Target, a sulfurtransferase TusE homolog: MTMEAVIANRPVEVNEQGYLLDMNQWDKEIARGIALEEGIELTDRHFEVLNYLRKEQESGTALSIRRVGKSGVVDIKEFYALFPEGPLKKASRIAGIPKPASCI

Starting binder, a 120-residue nanobody (VHH): QLQLVESGGGLVQAGGSLRLSCTASGRVYSMGWFRQGPGKEREFVARIFWNGYVLYYADSVKGRFTISRDNAKNTLYLQMNSLKSEDTAVYYCAANETPAFGDFGRFDSWGKGTRVTVSS

In silico complex, binder last:
Amino acid sequence: MTMEAVIANRPVEVNEQGYLLDMNQWDKEIARGIALEEGIELTDRHFEVLNYLRKEQESGTALSIRRVGKSGVVDIKEFYALFPEGPLKKASRIAGIPKPASCI
Amino acid sequence: QLQLVESGGGLVQAGGSLRLSCTASGRVYSMGWFRQGPGKEREFVARIFWNGYVLYYADSVKGRFTISRDNAKNTLYLQMNSLKSEDTAVYYCAANETPAFGDFGRFDSWGKGTRVTVSS
């Protein structure tokens, strides 16, 4: 089942869990709108992490909290501070990439 | 406890329109509409966040239904146009008071529902 999300008057397609179906529909305004649902105000620091996740997804790399923490972009402590309570799941949706296979 | 009261349901012919309303007793972060047709599971229809900036529609209703809010009246609306017989259902208003879900699509408060019947 698919849904239409309308963020800042721009329609995009999402799955029933609210993940973008097409990574190429993503931009900063879409990201800010999705982050609003989680009560997160995105900063430049958030976008550094989101962009890292998008690059990893484009290259086909499997994502995990451990890999993100070893990336050199953000450590695990800061990752949880930026995206509280399930950072990889939240950051993946906000980044407009697929739901991660692992929440760890 | 947040209370939600729906109204506006009724009988309408296919191709017609109805507007549903839902008034909330207190502050809400997001509100939405779900429906349950005869012999079916309850399904998502539409959702709106408090500032009107983020909206969601099920594909089955996009282009025909419009969700909106009147913040002064603390009231949610669903304008339903081009109604079809498959839109026949009990429509439920749902709401959350806070943003911190972690689970897309979960709602904490529910109304009792208002019946919509679309005749052919």

The site comprised the target's N-terminal strand and its flanks (T2 to A8), a strand and loop running from V14 to G18, and a helical face bearing G33, L36, E37 and E38. In the starting model, binder residues Y53, L55 and Y57 paired with the target's N-terminal segment through backbone hydrogen bonds, while binder Y29, F49 and Y56 met the helix and binder F104 lay against the loop. Numbering is sequential along each chain and follows no antibody scheme, and residues belong to the binder unless marked as the target's. All structures and outcomes were computed, and none was confirmed by experiment. Each mutant was compared with the best design at that point, called the reference.

The first mutation, F49L, replaced an aromatic ring that rested on target E37. It was predicted to be beneficial, and the mutant became the reference. L49 kept the contact with target E37 and also reached target L36, suggesting that a branched aliphatic side chain fitted this helical surface better than a flat ring. The gain came despite the loss of Y57 packing against target V6 and of hydrogen bonds from D59 to target T2 and from the G102 backbone to target K89.

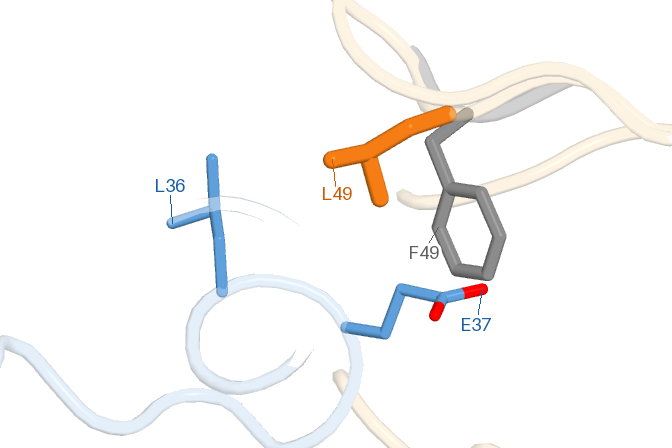
F49L beside target L36 and E37, with the old side chain in gray, the new one in orange and target residues in blue. Each close-up shows one of several predicted models, with close polar atoms joined by dashes; the text follows the consensus of the predictions, so the two can differ.

Y29F removed the hydroxyl from a tyrosine that hydrogen-bonded to the backbone of target L36. The calculation disfavored it. F29 lay against target E37 but could not form the hydrogen bond, and ring packing alone apparently did not make up for it.

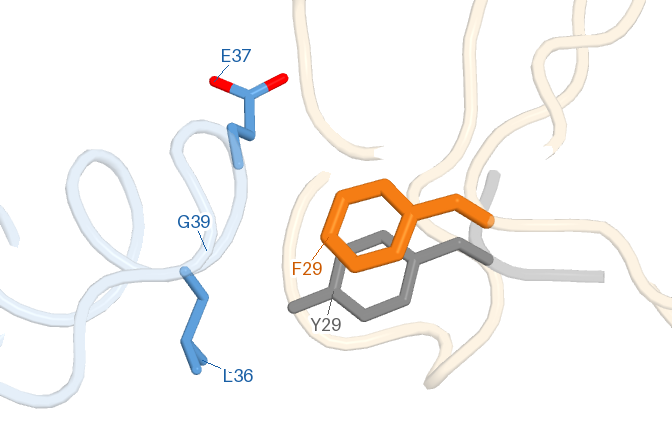
Y29F with target L36, E37 and G39.

D103P altered a loop residue that had no persistent contact with the target. This mutant was predicted to bind much worse, although P103 touched target M3, Q17 and G18. The added contacts did not explain the loss. Proline restricts the backbone and lacks an amide hydrogen, either of which may have disturbed the loop.

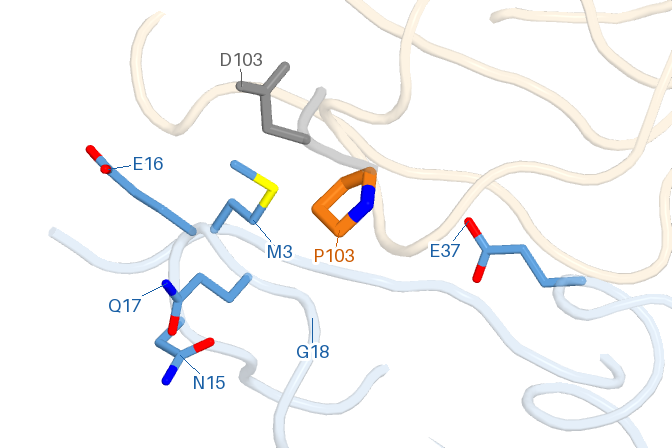
D103P near target M3, N15 to G18 and E37, with the old binder laid onto the new pose.

In A100E, an alanine that only grazed target E37 became glutamate. The change was predicted to be neutral and was not kept. E100 made only glancing contact with target E37 and E38, so its charge probably stayed far enough from these acidic residues to cost little.

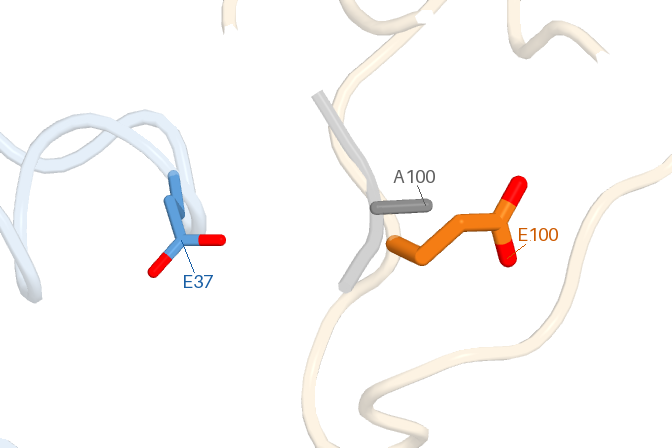
A100E and target E37.

V54I added a methylene group to a side chain nestled among target I7, G33 and E37. The calculation strongly disfavored the mutation. I54 touched the same residues, so the contacts offered no direct explanation. The space between the target's strand and helix may have been too tight for a residue larger than valine.

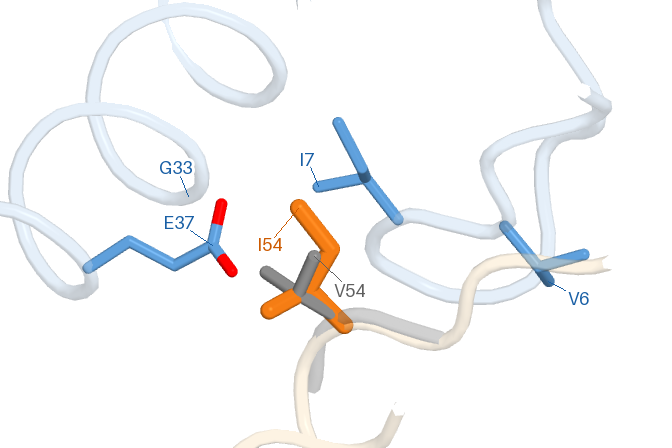
V54I among target V6, I7, G33 and E37.

N51, which just brushed target L36, was changed in N51F. The predicted effect was strongly deleterious. F51 found no lasting partner on the target, so the ring added hydrophobic surface with no evident return. The size of the loss was unexplained by contacts, though asparagine may have helped shape the turn leading into Y53 and V54.

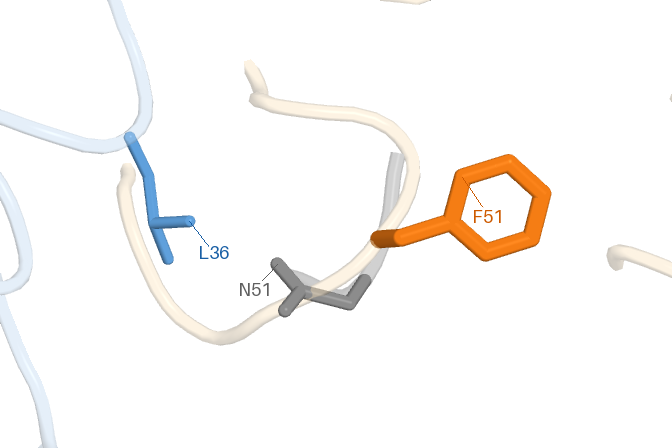
N51F shown with target L36.

L55F changed a residue that both packed against target V6 and hydrogen-bonded to it, backbone to backbone. Much worse binding was predicted. F55 retained both interactions, leaving the cause uncertain; a rigid ring may have fitted over the small valine less well than leucine did.

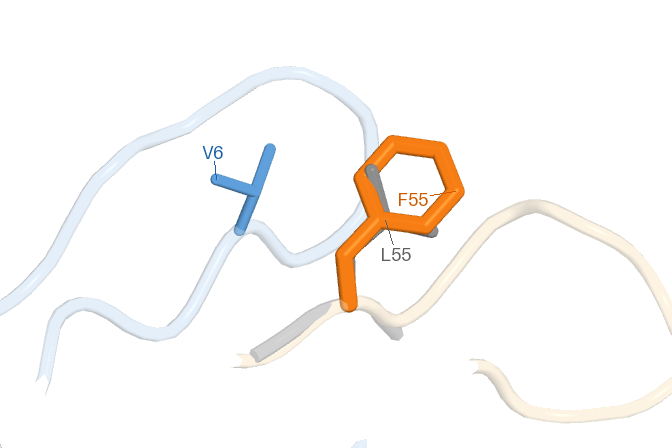
L55F next to target V6.

V54H put an imidazole in place of the valine contacting target I7, G33 and E37. It was strongly disfavored by the calculation, and no reliable pose was obtained. Histidine is larger and more polar than valine, so the result was consistent with the tight space inferred from V54I.

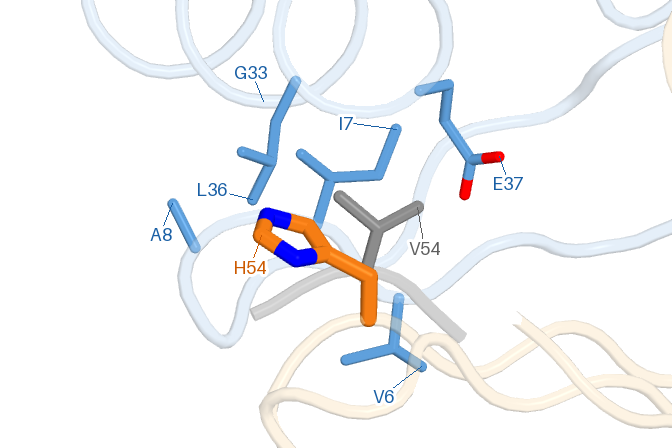
V54H with target V6, I7, A8, G33, L36 and E37.

The L55Y mutant carried tyrosine where leucine paired with and leaned on target V6. It was predicted to bind worse than the reference. The backbone hydrogen bond and the packing again survived. Both aromatic replacements thus fell short of leucine, possibly because of their shape, although the contacts did not show why tyrosine cost less than phenylalanine.

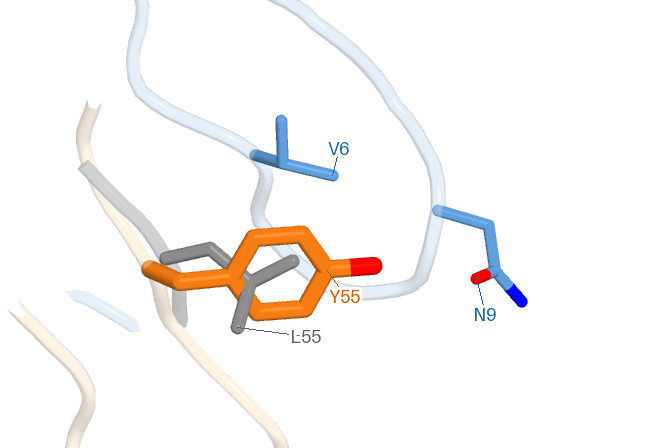
L55Y near target V6 and N9.

L49G removed the side chain that covered target L36 and E37. This was predicted to be highly deleterious, and the binder could not be placed with confidence. Loss of the nonpolar contact with the helix was a likely cause, perhaps compounded by the flexibility of glycine.

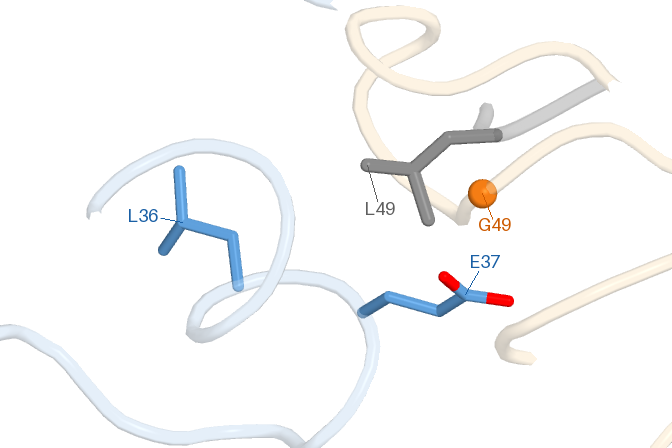
L49G opposite target L36 and E37.

With Y29I, a branched aliphatic residue replaced the tyrosine bonded to the backbone of target L36. The calculation disfavored it by a wide margin. I29 had no stable contact with the target, and P99 lost its contact with target G39, while gains elsewhere included F101 against target E85. Together with Y29F, this suggested that both the reach of the ring and its hydroxyl mattered.

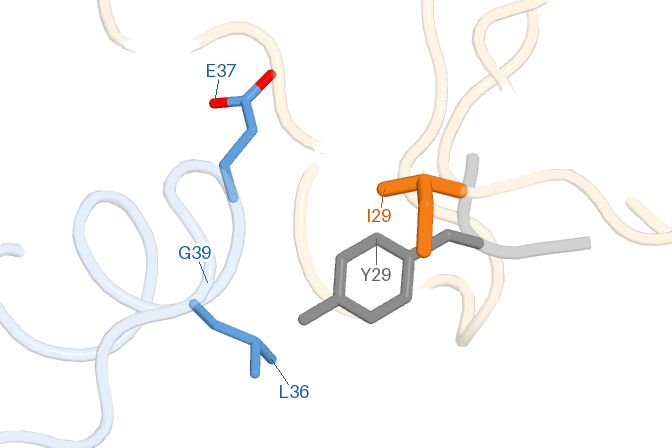
Y29I with target L36, E37 and G39.

Y56K replaced a tyrosine that lay against target A5, V14 and E37 and hydrogen-bonded to that glutamate. Predicted binding was far worse, and the complex had no dependable pose. Although lysine can pair with glutamate in principle, it probably could not stand in for a ring that spanned nonpolar strand residues while presenting a hydroxyl to the helix.

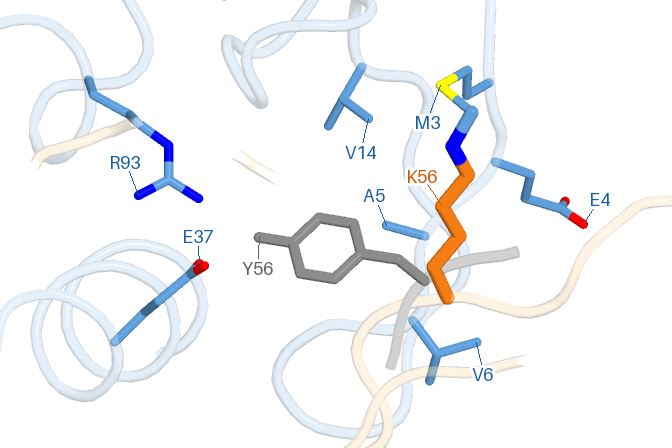
Y56K amid target M3 to V6, V14, E37 and R93.

L49N exchanged the leucine on target L36 and E37 for a polar residue of similar size. The mutant was heavily disfavored by the calculation, which gave no trustworthy arrangement of the two chains. Taken with L49G, this implied that the position needed nonpolar surface as well as volume.

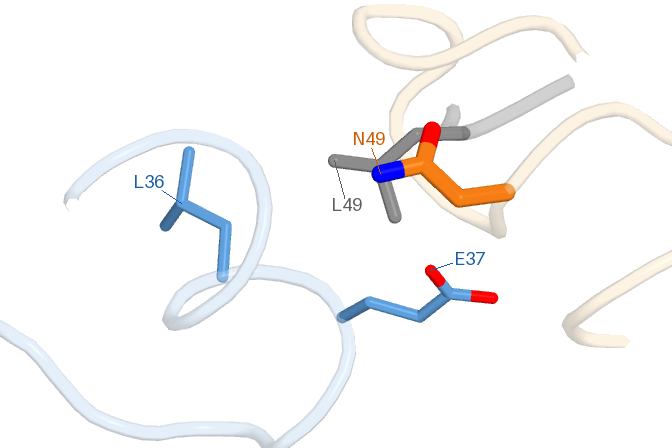
L49N alongside target L36 and E37.

In L49M, the same leucine, resting on target L36 and E37, became methionine. The mutation was predicted to be deleterious. M49 preserved both contacts, which may explain why it fared less badly than glycine or asparagine. Its shortfall against leucine was not evident from the contacts and might reflect a more flexible, unbranched chain.

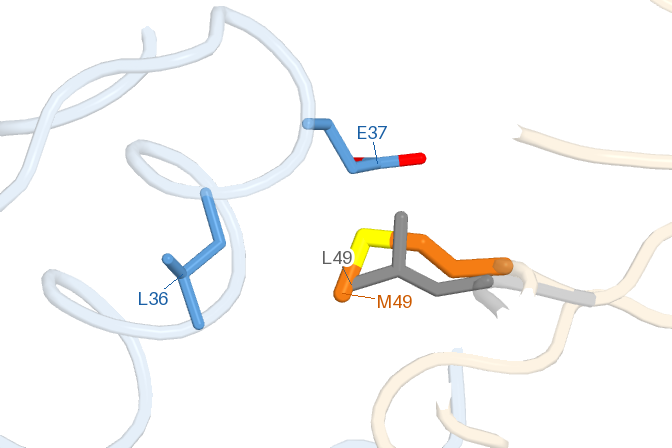
L49M against target L36 and E37.

F104H altered a residue that, in the reference, contacted target M3 and G18. A large loss in binding was predicted. H104 touched target M3 and E16 and hydrogen-bonded to the backbone of the latter, but no longer met target G18. The new bond may not have repaid the cost of partly burying a polar ring beside methionine.

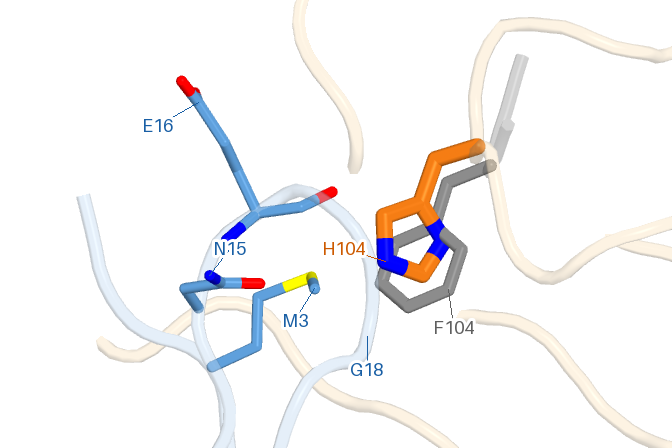
F104H near target M3, N15, E16 and G18.

F104V placed a small, branched side chain where the phenylalanine met target M3 and G18. The calculation favored this mutant, which became the reference and carried F49L/F104V. V104 packed against target M3 and E16 and formed a backbone-to-backbone hydrogen bond with that glutamate, while neighboring D103 gained contact with target Q17. The smaller residue plausibly let the two main chains approach while keeping a nonpolar partner for target M3.

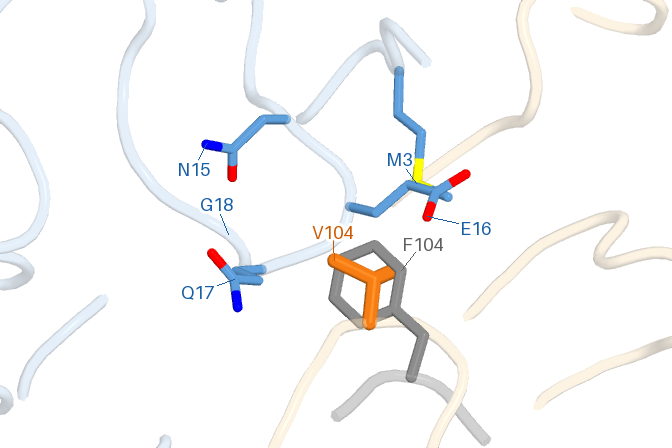
F104V near target M3 and N15 to G18.

V54H was then made in the F49L/F104V reference, where V54 still sat among target I7, G33 and E37. It was again predicted to be strongly deleterious, with no well-defined pose. The change at position 104 had apparently done nothing to ease the constraint between strand and helix.

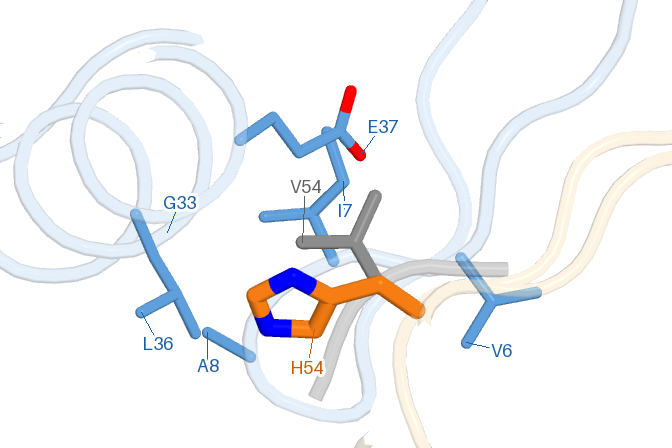
V54H with target V6 to A8, G33, L36 and E37.

L49M was also made in this background, replacing the leucine that contacted target L36 and E37. Here it was predicted to be neutral, and the reference kept leucine. M49 touched the same residues, so the contacts did not reveal why the earlier penalty had disappeared. The preference for leucine over methionine seemed to depend on the rest of the interface.

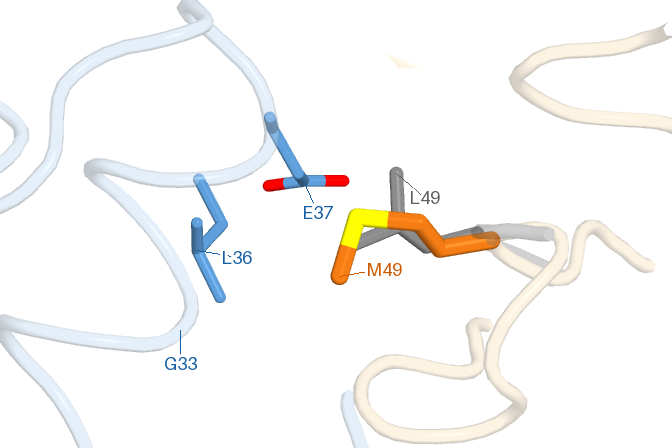
L49M with target G33, L36 and E37.

The best design overall was F49L/F104V, which had a confidently modelled interface and was predicted to bind far better than the starting nanobody: QLQLVESGGGLVQAGGSLRLSCTASGRVYSMGWFRQGPGKEREFVARILWNGYVLYYADSVKGRFTISRDNAKNTLYLQMNSLKSEDTAVYYCAANETPAFGDVGRFDSWGKGTRVTVSS

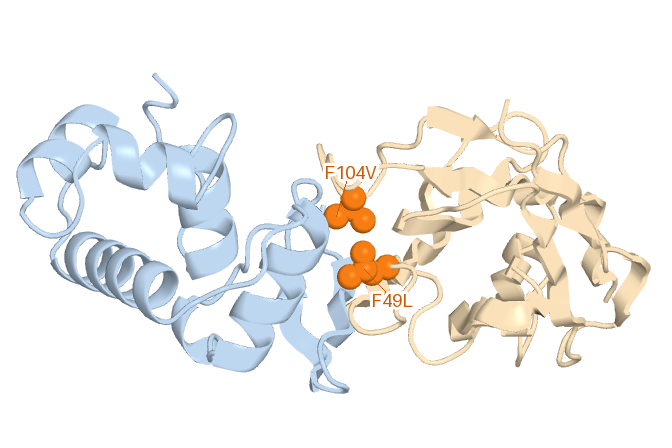
The final complex, with the target in pale blue, the binder in pale orange and the side chains changed by F49L/F104V as orange spheres.

Overall, the predictions favored a binder that paired its backbone with the target's N-terminal strand and fitted compact nonpolar side chains around it. Y53, L55 and Y57 supplied the pairing with target A8, V6 and E4, and leucine was preferred to aromatic residues at position 55. Against the helix, the preferred residues were valine at 54, a medium-sized aliphatic residue at 49 (leucine, or methionine alongside V104), and tyrosines at 29 and 56, which hydrogen-bonded to the backbone of target L36 and to target E37, respectively. At 104, a small hydrophobic residue that touched target M3 and allowed backbone pairing with target E16 did best.

The predictions argued against extra bulk at 54, glycine or a polar residue at 49, histidine at 104, replacement of Y29 or Y56, phenylalanine at 51 and proline at 103. Added contacts alone were a poor guide: the hydrogen bond from D59 to target T2 returned in many disfavored mutants, and a salt bridge from K62 to target E13 in several. Although the site was acidic, lysine at 56 was strongly disfavored and glutamate at peripheral position 100 was tolerated, suggesting that close fit and well-placed hydrogen bonds counted for more in predicted binding than simple charge matching.